# Binding a JAB domain across a helix and its flanking loops

This site on a JAB domain-containing protein from Alphaproteobacteria poses a problem of mixed chemistry. Nonpolar side chains lie among amides, charges and exposed backbone, so a binder has to cover the greasy patches while leaving the polar groups with partners.

Target sequence: MRPSLTQVSSVGVPKPVADATHAALFAAGRRGLEGMALWAGTQDGTAFHVREAIVPQQKGIRSDHGLAVMVDAPELQRINLHLYQAELRLLAQIHSHPTHAFHSEMDDEYAITTALGSFSIVVPDFAVDPFSIARCATYRLSPRPWWKPGSRPYWASVSARAAASMITILKD

Starting minibinder, 68 residues: MVIIFGSDEEREELYRLLAESWLELYKEAKRKGEKNPEALFREHLPFIDSEDEIQAIRRIFRELKRRE

Every effect described here rests on how a structure prediction model scores the interface, so structures and outcomes are computed rather than measured. All mutations are in the binder. Each variant is made from, and compared with, the reference, meaning the best design so far.

## The two helices

What does G6A/L17F do? Binder G6 grazes target M70 and Y110, while L17 rests on target A73, P74 and Q77.

Prediction: The variant scores far below the starting design, and the model cannot place it with confidence. A phenyl ring may fit poorly where the leucine sits, though this pair does not separate the two mutations.

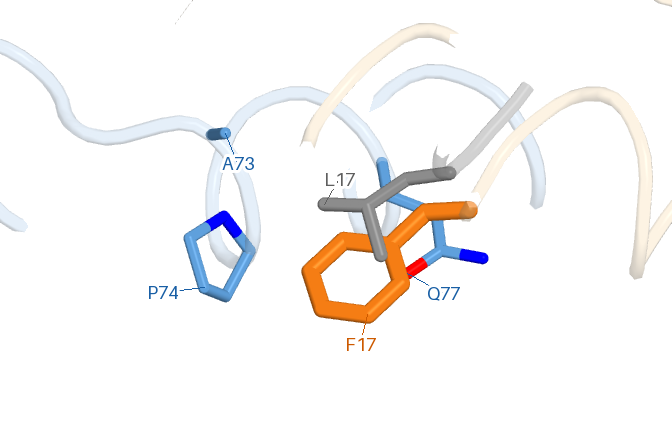
L17F beside target A73, P74 and Q77, with the old side chain in gray, the new one in orange and target residues in blue. Dashes in these pictures mark polar contacts in a single prediction; the text follows the consensus of the predictions, so the two can differ.

How does R42Q/H44F fare in helix 2? Binder R42 has no lasting target contact; H44 lies against target Y84 and hydrogen-bonds to it and, through its backbone, to N80.

Prediction: The pair is expected to enhance affinity greatly and becomes the reference. F44 keeps the backbone bond and packs on target L81 and Y84, while Q42 only brushes target R2. A nonpolar ring probably suits this patch better than histidine, although Q42 may contribute.

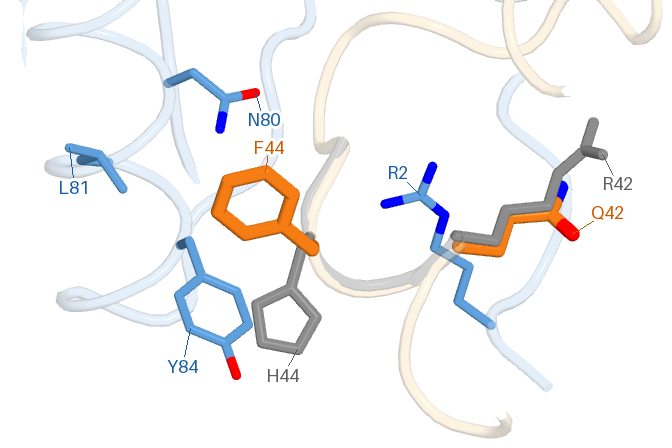
H44F and R42Q with target R2, N80, L81 and Y84.

## The N-terminal segment and its neighbors

What follows from M1G/S21E/D49E? Binder M1 bonds through its backbone to target S104, S21 hydrogen-bonds to target Q77, and D49 contacts target T114 and A115.

Prediction: Predicted binding is weaker. E49 finds a salt bridge with target R89, but the bonds to S104, Q77 and T114 disappear. Glutamate may be too long to replace the serine beside Q77.

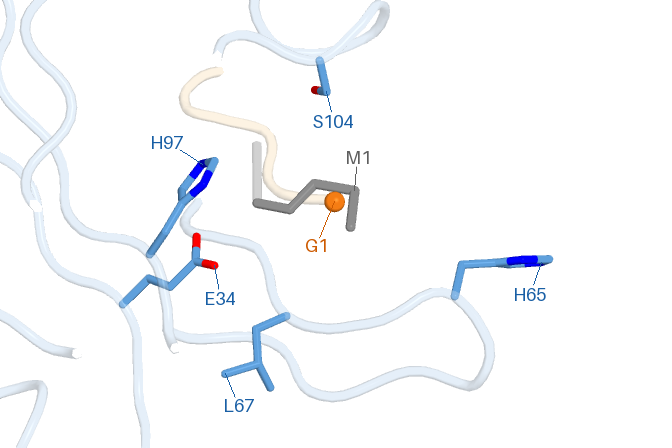
M1G near target E34, H65, L67, H97 and S104.

What about F5Y/L45I? Binder F5 packs against target L76 and I112, and the backbone of L45 bonds to target R2.

Prediction: This variant is inferior by the score. Y5 retains L76 but not I112, and I45 loses the bond to R2. An added hydroxyl in nonpolar surroundings, or branching close to the loop backbone, could be responsible.

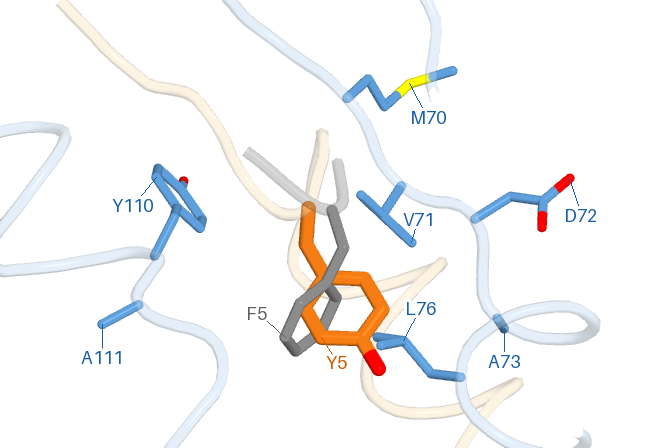
F5Y among target M70, V71, L76 and Y110.

How does E10F/L14V/F44I compare? Binder E10 hydrogen-bonds to the backbone of target A73, L14 covers target A73 and L76, and F44 covers target L81 and Y84.

Prediction: It is predicted to be highly damaging, and no reliable binding arrangement emerges. Removing a hydrogen-bonding side chain and shrinking two nonpolar ones probably loosens both helices' hold.

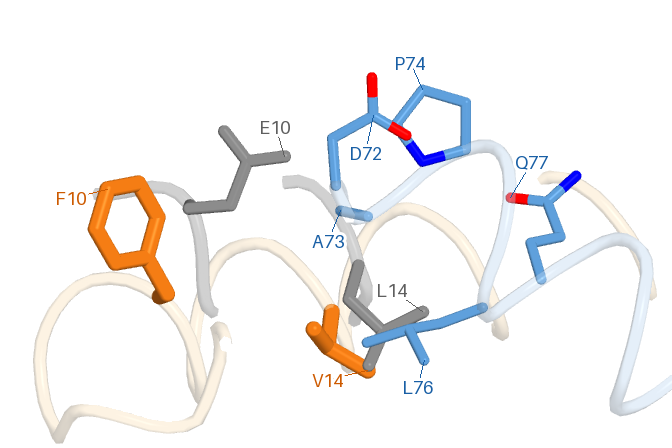
E10F and L14V facing target D72, A73, P74, L76 and Q77.

What is the effect of I4A/E53K? Binder I4 pairs its backbone with target V69 and V71, and E53, in helix 3, hydrogen-bonds to target T114.

Prediction: The variant scores far below the reference. A4 loses the backbone pairing, and K53 makes no stable contact. Lysine cannot accept a hydrogen bond as glutamate does, which may explain part of the drop.

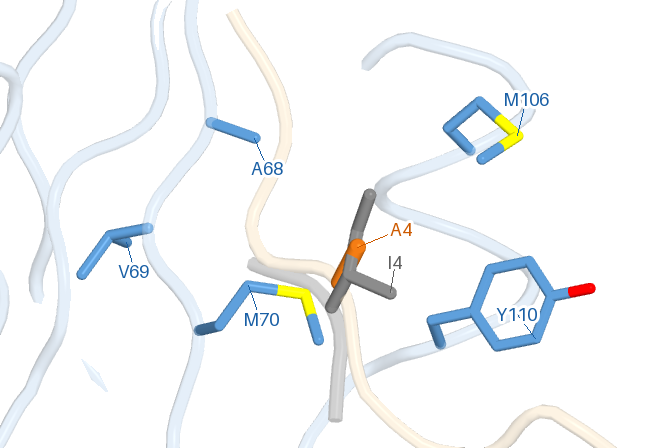
I4A near target A68, V69, M70, M106 and Y110.

Where does F5R/D49S/E53Y land? Binder F5 touches target L76 and I112, while D49 and E53 both bond to target T114.

Prediction: The combination is expected to reduce affinity. R5 shifts to target M70, S49 still bonds to T114, and Y53 merely leans on it. Uncovering L76 and giving up the bond from E53 are plausible costs.

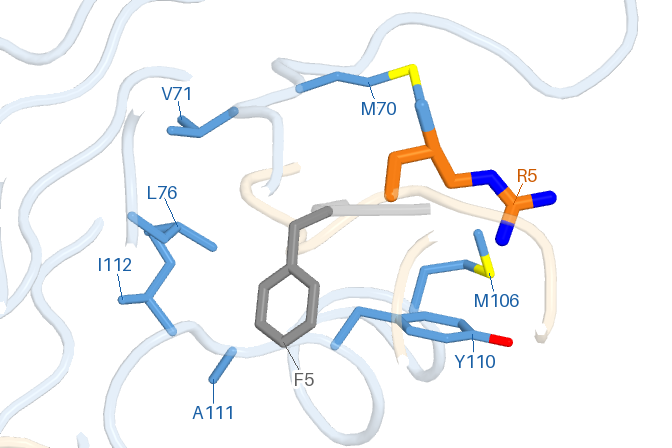
F5R with target M70, L76, Y110 and I112.

## Around target Q77 and N80

What happens with M1K/L18N? Binder M1 has its backbone bond to target S104, and L18 lies across target Q77 and N80.

Prediction: Predicted binding is much weaker. K1 bonds through its backbone to target E34, and N18 hydrogen-bonds to N80, but binder L17 loses its backbone bond to Q77. The new polar contact may be a poor trade for leucine's packing.

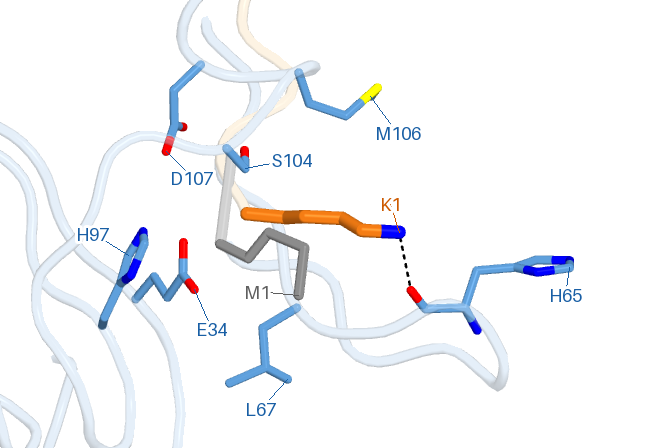
M1K near target E34, H65, L67 and S104.

How does L18I/I48L score? Binder L18 packs on target Q77 and N80, whereas I48 hardly reaches target T114.

Prediction: It is far inferior to the reference. L48 remains peripheral, I18 no longer packs on N80, and binder L17 and F44 lose their backbone bonds to the target helix. Side-chain shape at 18 seems to matter as well as hydrophobicity.

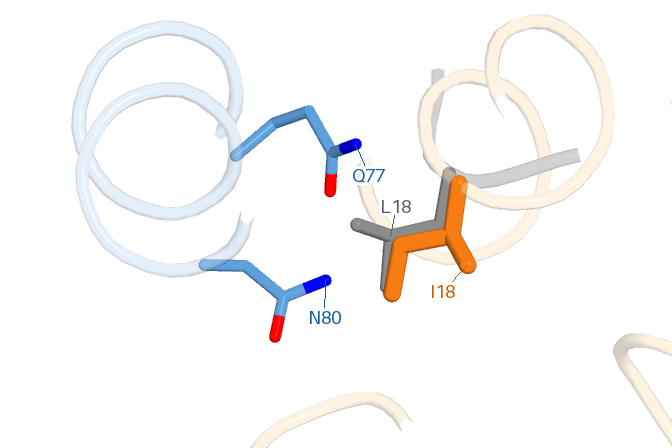
L18I against target Q77 and N80.

What does M1G/I4G/F47L bring? Binder M1 bonds to target S104, I4 pairs with target V69 and V71, and F47 touches target N80, L90 and I112 and bonds to the T114 backbone.

Prediction: The trio is predicted to be advantageous and is carried forward as the reference. G1 pairs with the backbone of target L67 and V69, and G4 with that of Y110. L47 settles against target L76, I79, N80 and L83. Glycine's flexibility may let the terminus lie differently while leucine fits the helix face, but their contributions are not separated.

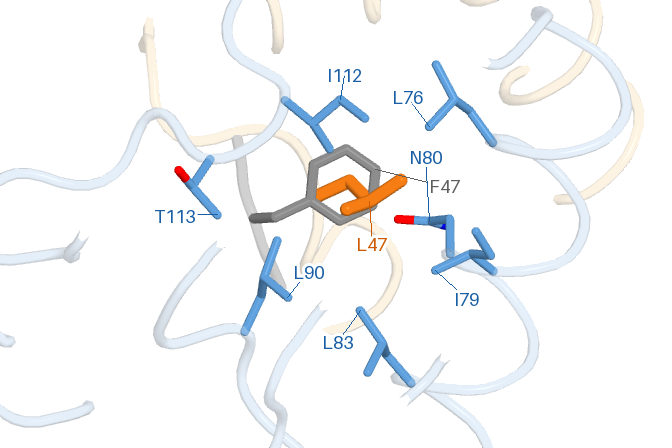
F47L among target L76, I79, N80, L83, L90 and I112.

## The loops and helix 1

What comes of F5I/D49E? Binder F5 now packs only on target L76; D49 forms a salt bridge with target R2 and hydrogen bonds with T114 and A115.

Prediction: Both are predicted to be tolerated together, with about the same score, and neither is kept. I5 still covers L76. E49 loses the hydrogen bonds but bridges target R2 and R89, which may compensate.

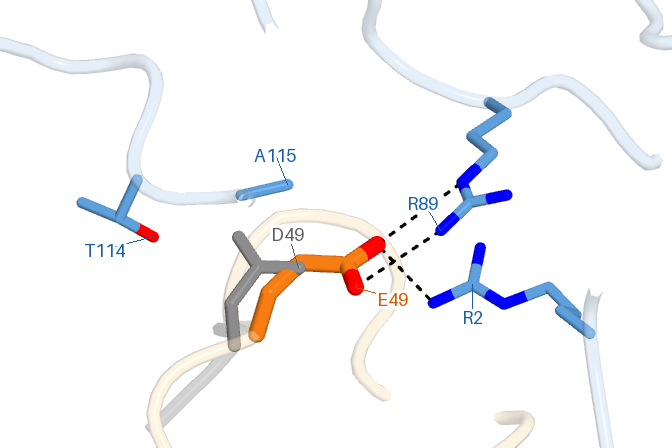
D49E with target R2, R89, T114 and A115.

And L14Q/L17E/L45F? Binder L14 and L17 together cover target A73, P74, L76 and Q77, while L45 skims target N80.

Prediction: The variant scores far lower, with no dependable model of the complex. Burying an amide and a charge against this largely nonpolar patch is probably costly.

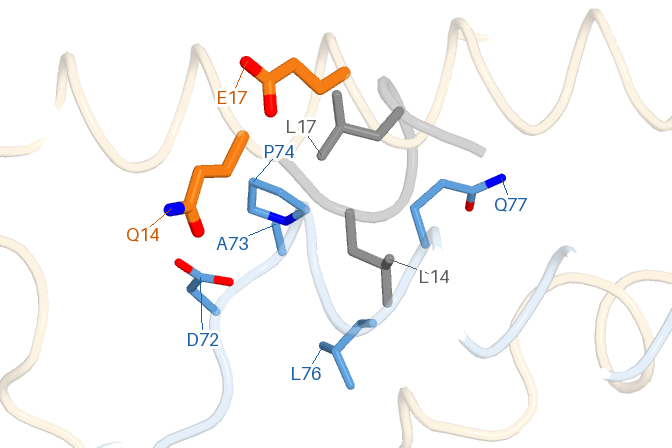
L17E and L14Q opposite target A73, P74, L76 and Q77.

How does helix 1 respond to E13S/L17V/L18Y? Binder E13 touches target A73, L17 spans target A73, P74 and Q77, and L18 meets target Q77 and N80.

Prediction: These mutations are expected to reduce affinity sharply, and the binder's placement becomes uncertain. Shortening two side chains and enlarging a third likely spoils the fit between the helices.

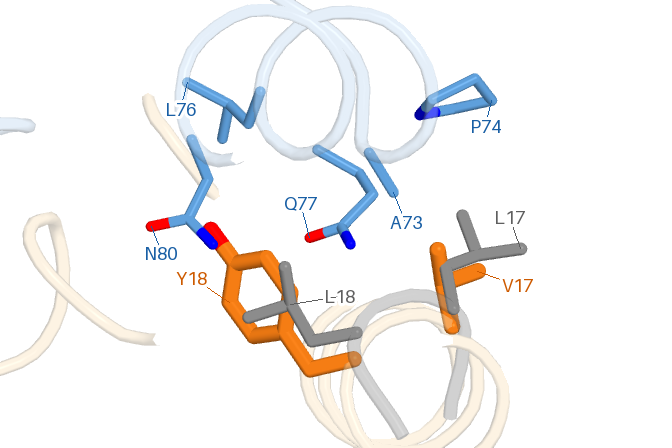
L17V and L18Y along target A73, P74, L76, Q77 and N80.

What does L25K/E34V change? Binder L25 rests on target Y84, and binder E34 has no consistent target contact.

Prediction: The score is essentially level, so the reference stays. K25 only grazes Y84, and V34 remains out of contact. Packing at 25 appears dispensable, though a new hydrogen bond from binder D8 to target Y110 could offset its loss.

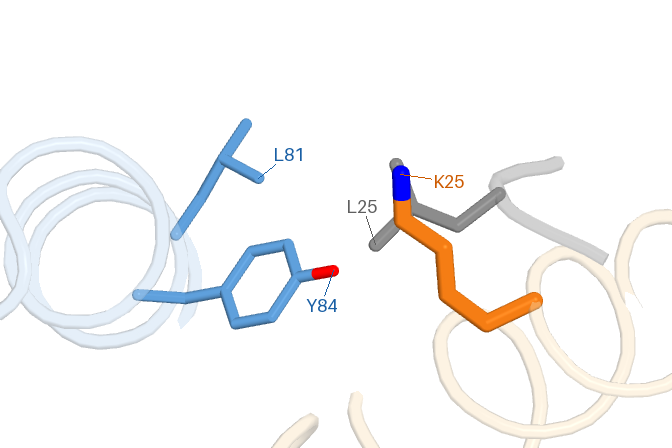
L25K beside target L81 and Y84.

How does E13A/S21N perform? Binder E13 packs on target A73, and S21 hydrogen-bonds to target Q77.

Prediction: Predicted binding is weaker. N21 preserves the hydrogen bond and adds packing, while A13 scarcely reaches A73. Lost coverage of A73 or the extra bulk at 21 could explain the decline.

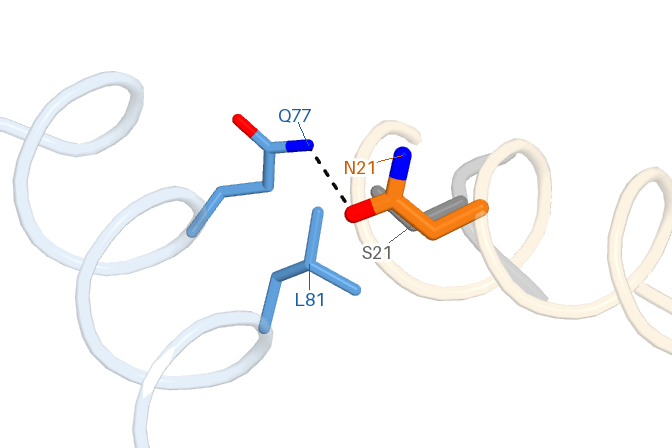
S21N next to target Q77 and L81.

## Along target M70, A73 and T114

What results from I3E/L14Y/L17Y? Binder I3 packs on target A68, M70, M106 and Y110 and pairs with the V69 and V71 backbone; L14 and L17 flank target A73.

Prediction: The set is predicted to be severely damaging, and the model settles on no convincing complex. A charge among nonpolar neighbors and two bulky rings against the helix are both plausible causes.

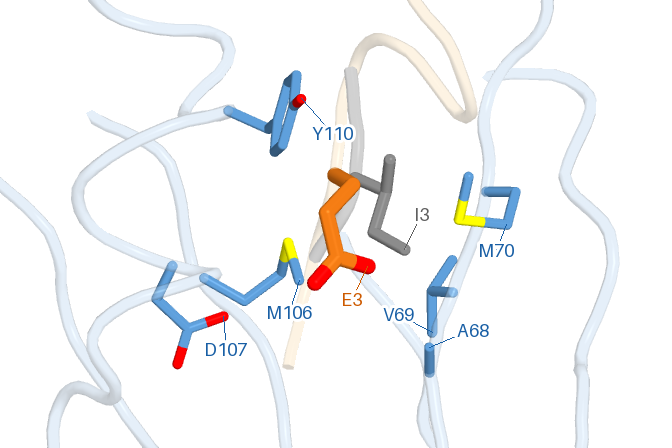
I3E among target A68, V69, M70, M106 and Y110.

What does G6A/A29L do? Binder G6 lightly touches target Y110, and A29 makes no sustained contact.

Prediction: The variant is superior by the score and becomes the reference. A6 packs on target M70, probably a useful place for a methyl group, while any effect of L29 would be indirect. G6A also appeared in the poorly scoring G6A/L17F, which suggests L17F was the problem there, although the backgrounds differ.

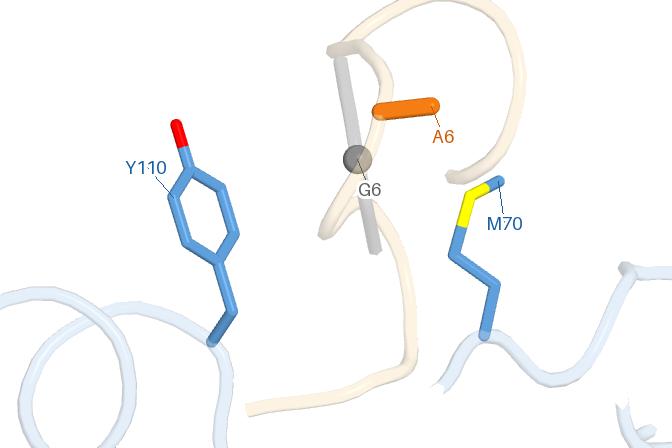
G6A with target M70 and Y110.

What is the effect of L14I/D49V? Binder L14 contacts target A73, L76 and Q77, and D49 has its salt bridge to target R2 and hydrogen bonds to T114 and A115.

Prediction: The pair scores far below the reference. I14 no longer packs on Q77, and V49 retains packing but none of the polar bonds. Both losses probably matter.

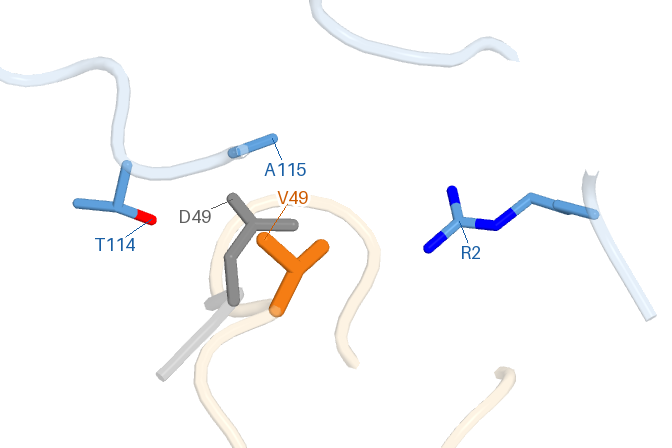
D49V near target R2, T114 and A115.

## The whole interface

The best design combines M1G/I4G/G6A/A29L/R42Q/H44F/F47L. It scores far above the start, and its interface is predicted with confidence.

Final sequence: GVIGFASDEEREELYRLLAESWLELYKELKRKGEKNPEALFQEFLPLIDSEDEIQAIRRIFRELKRRE

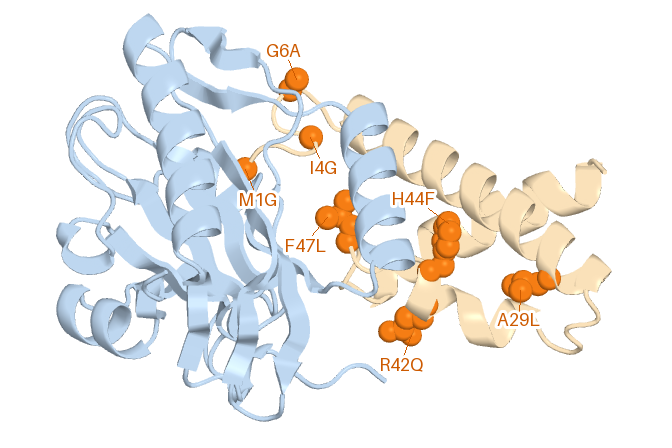
The final complex, with the target in pale blue, the binder in pale orange and side chains that differ from the start as orange spheres.

The predictions favor leucines at binder positions 14, 17 and 18, fitted against the target helix from A73 to N80. Every variant that replaces one scores far lower, whether the replacement is aromatic, polar or β-branched, though each also carries other mutations. Binder E10 and E13 flank this contact at target A73, and a small S21 hydrogen-bonds to target Q77.

Further along, the favored binder residues are phenylalanine at 44 against target L81 and Y84, and leucine at 47 against target L76 and N80. An acid at 49 suits target R2. Near the N-terminus, the best design has glycines at 1 and 4, with alanine at 6 on target M70.

The changes to avoid, on these predictions, are reshaping the three helix 1 leucines, putting charges on the nonpolar contacts at binder positions 3 and 5, and stripping positions 49 and 53 of their polar bonds around target R2 and T114.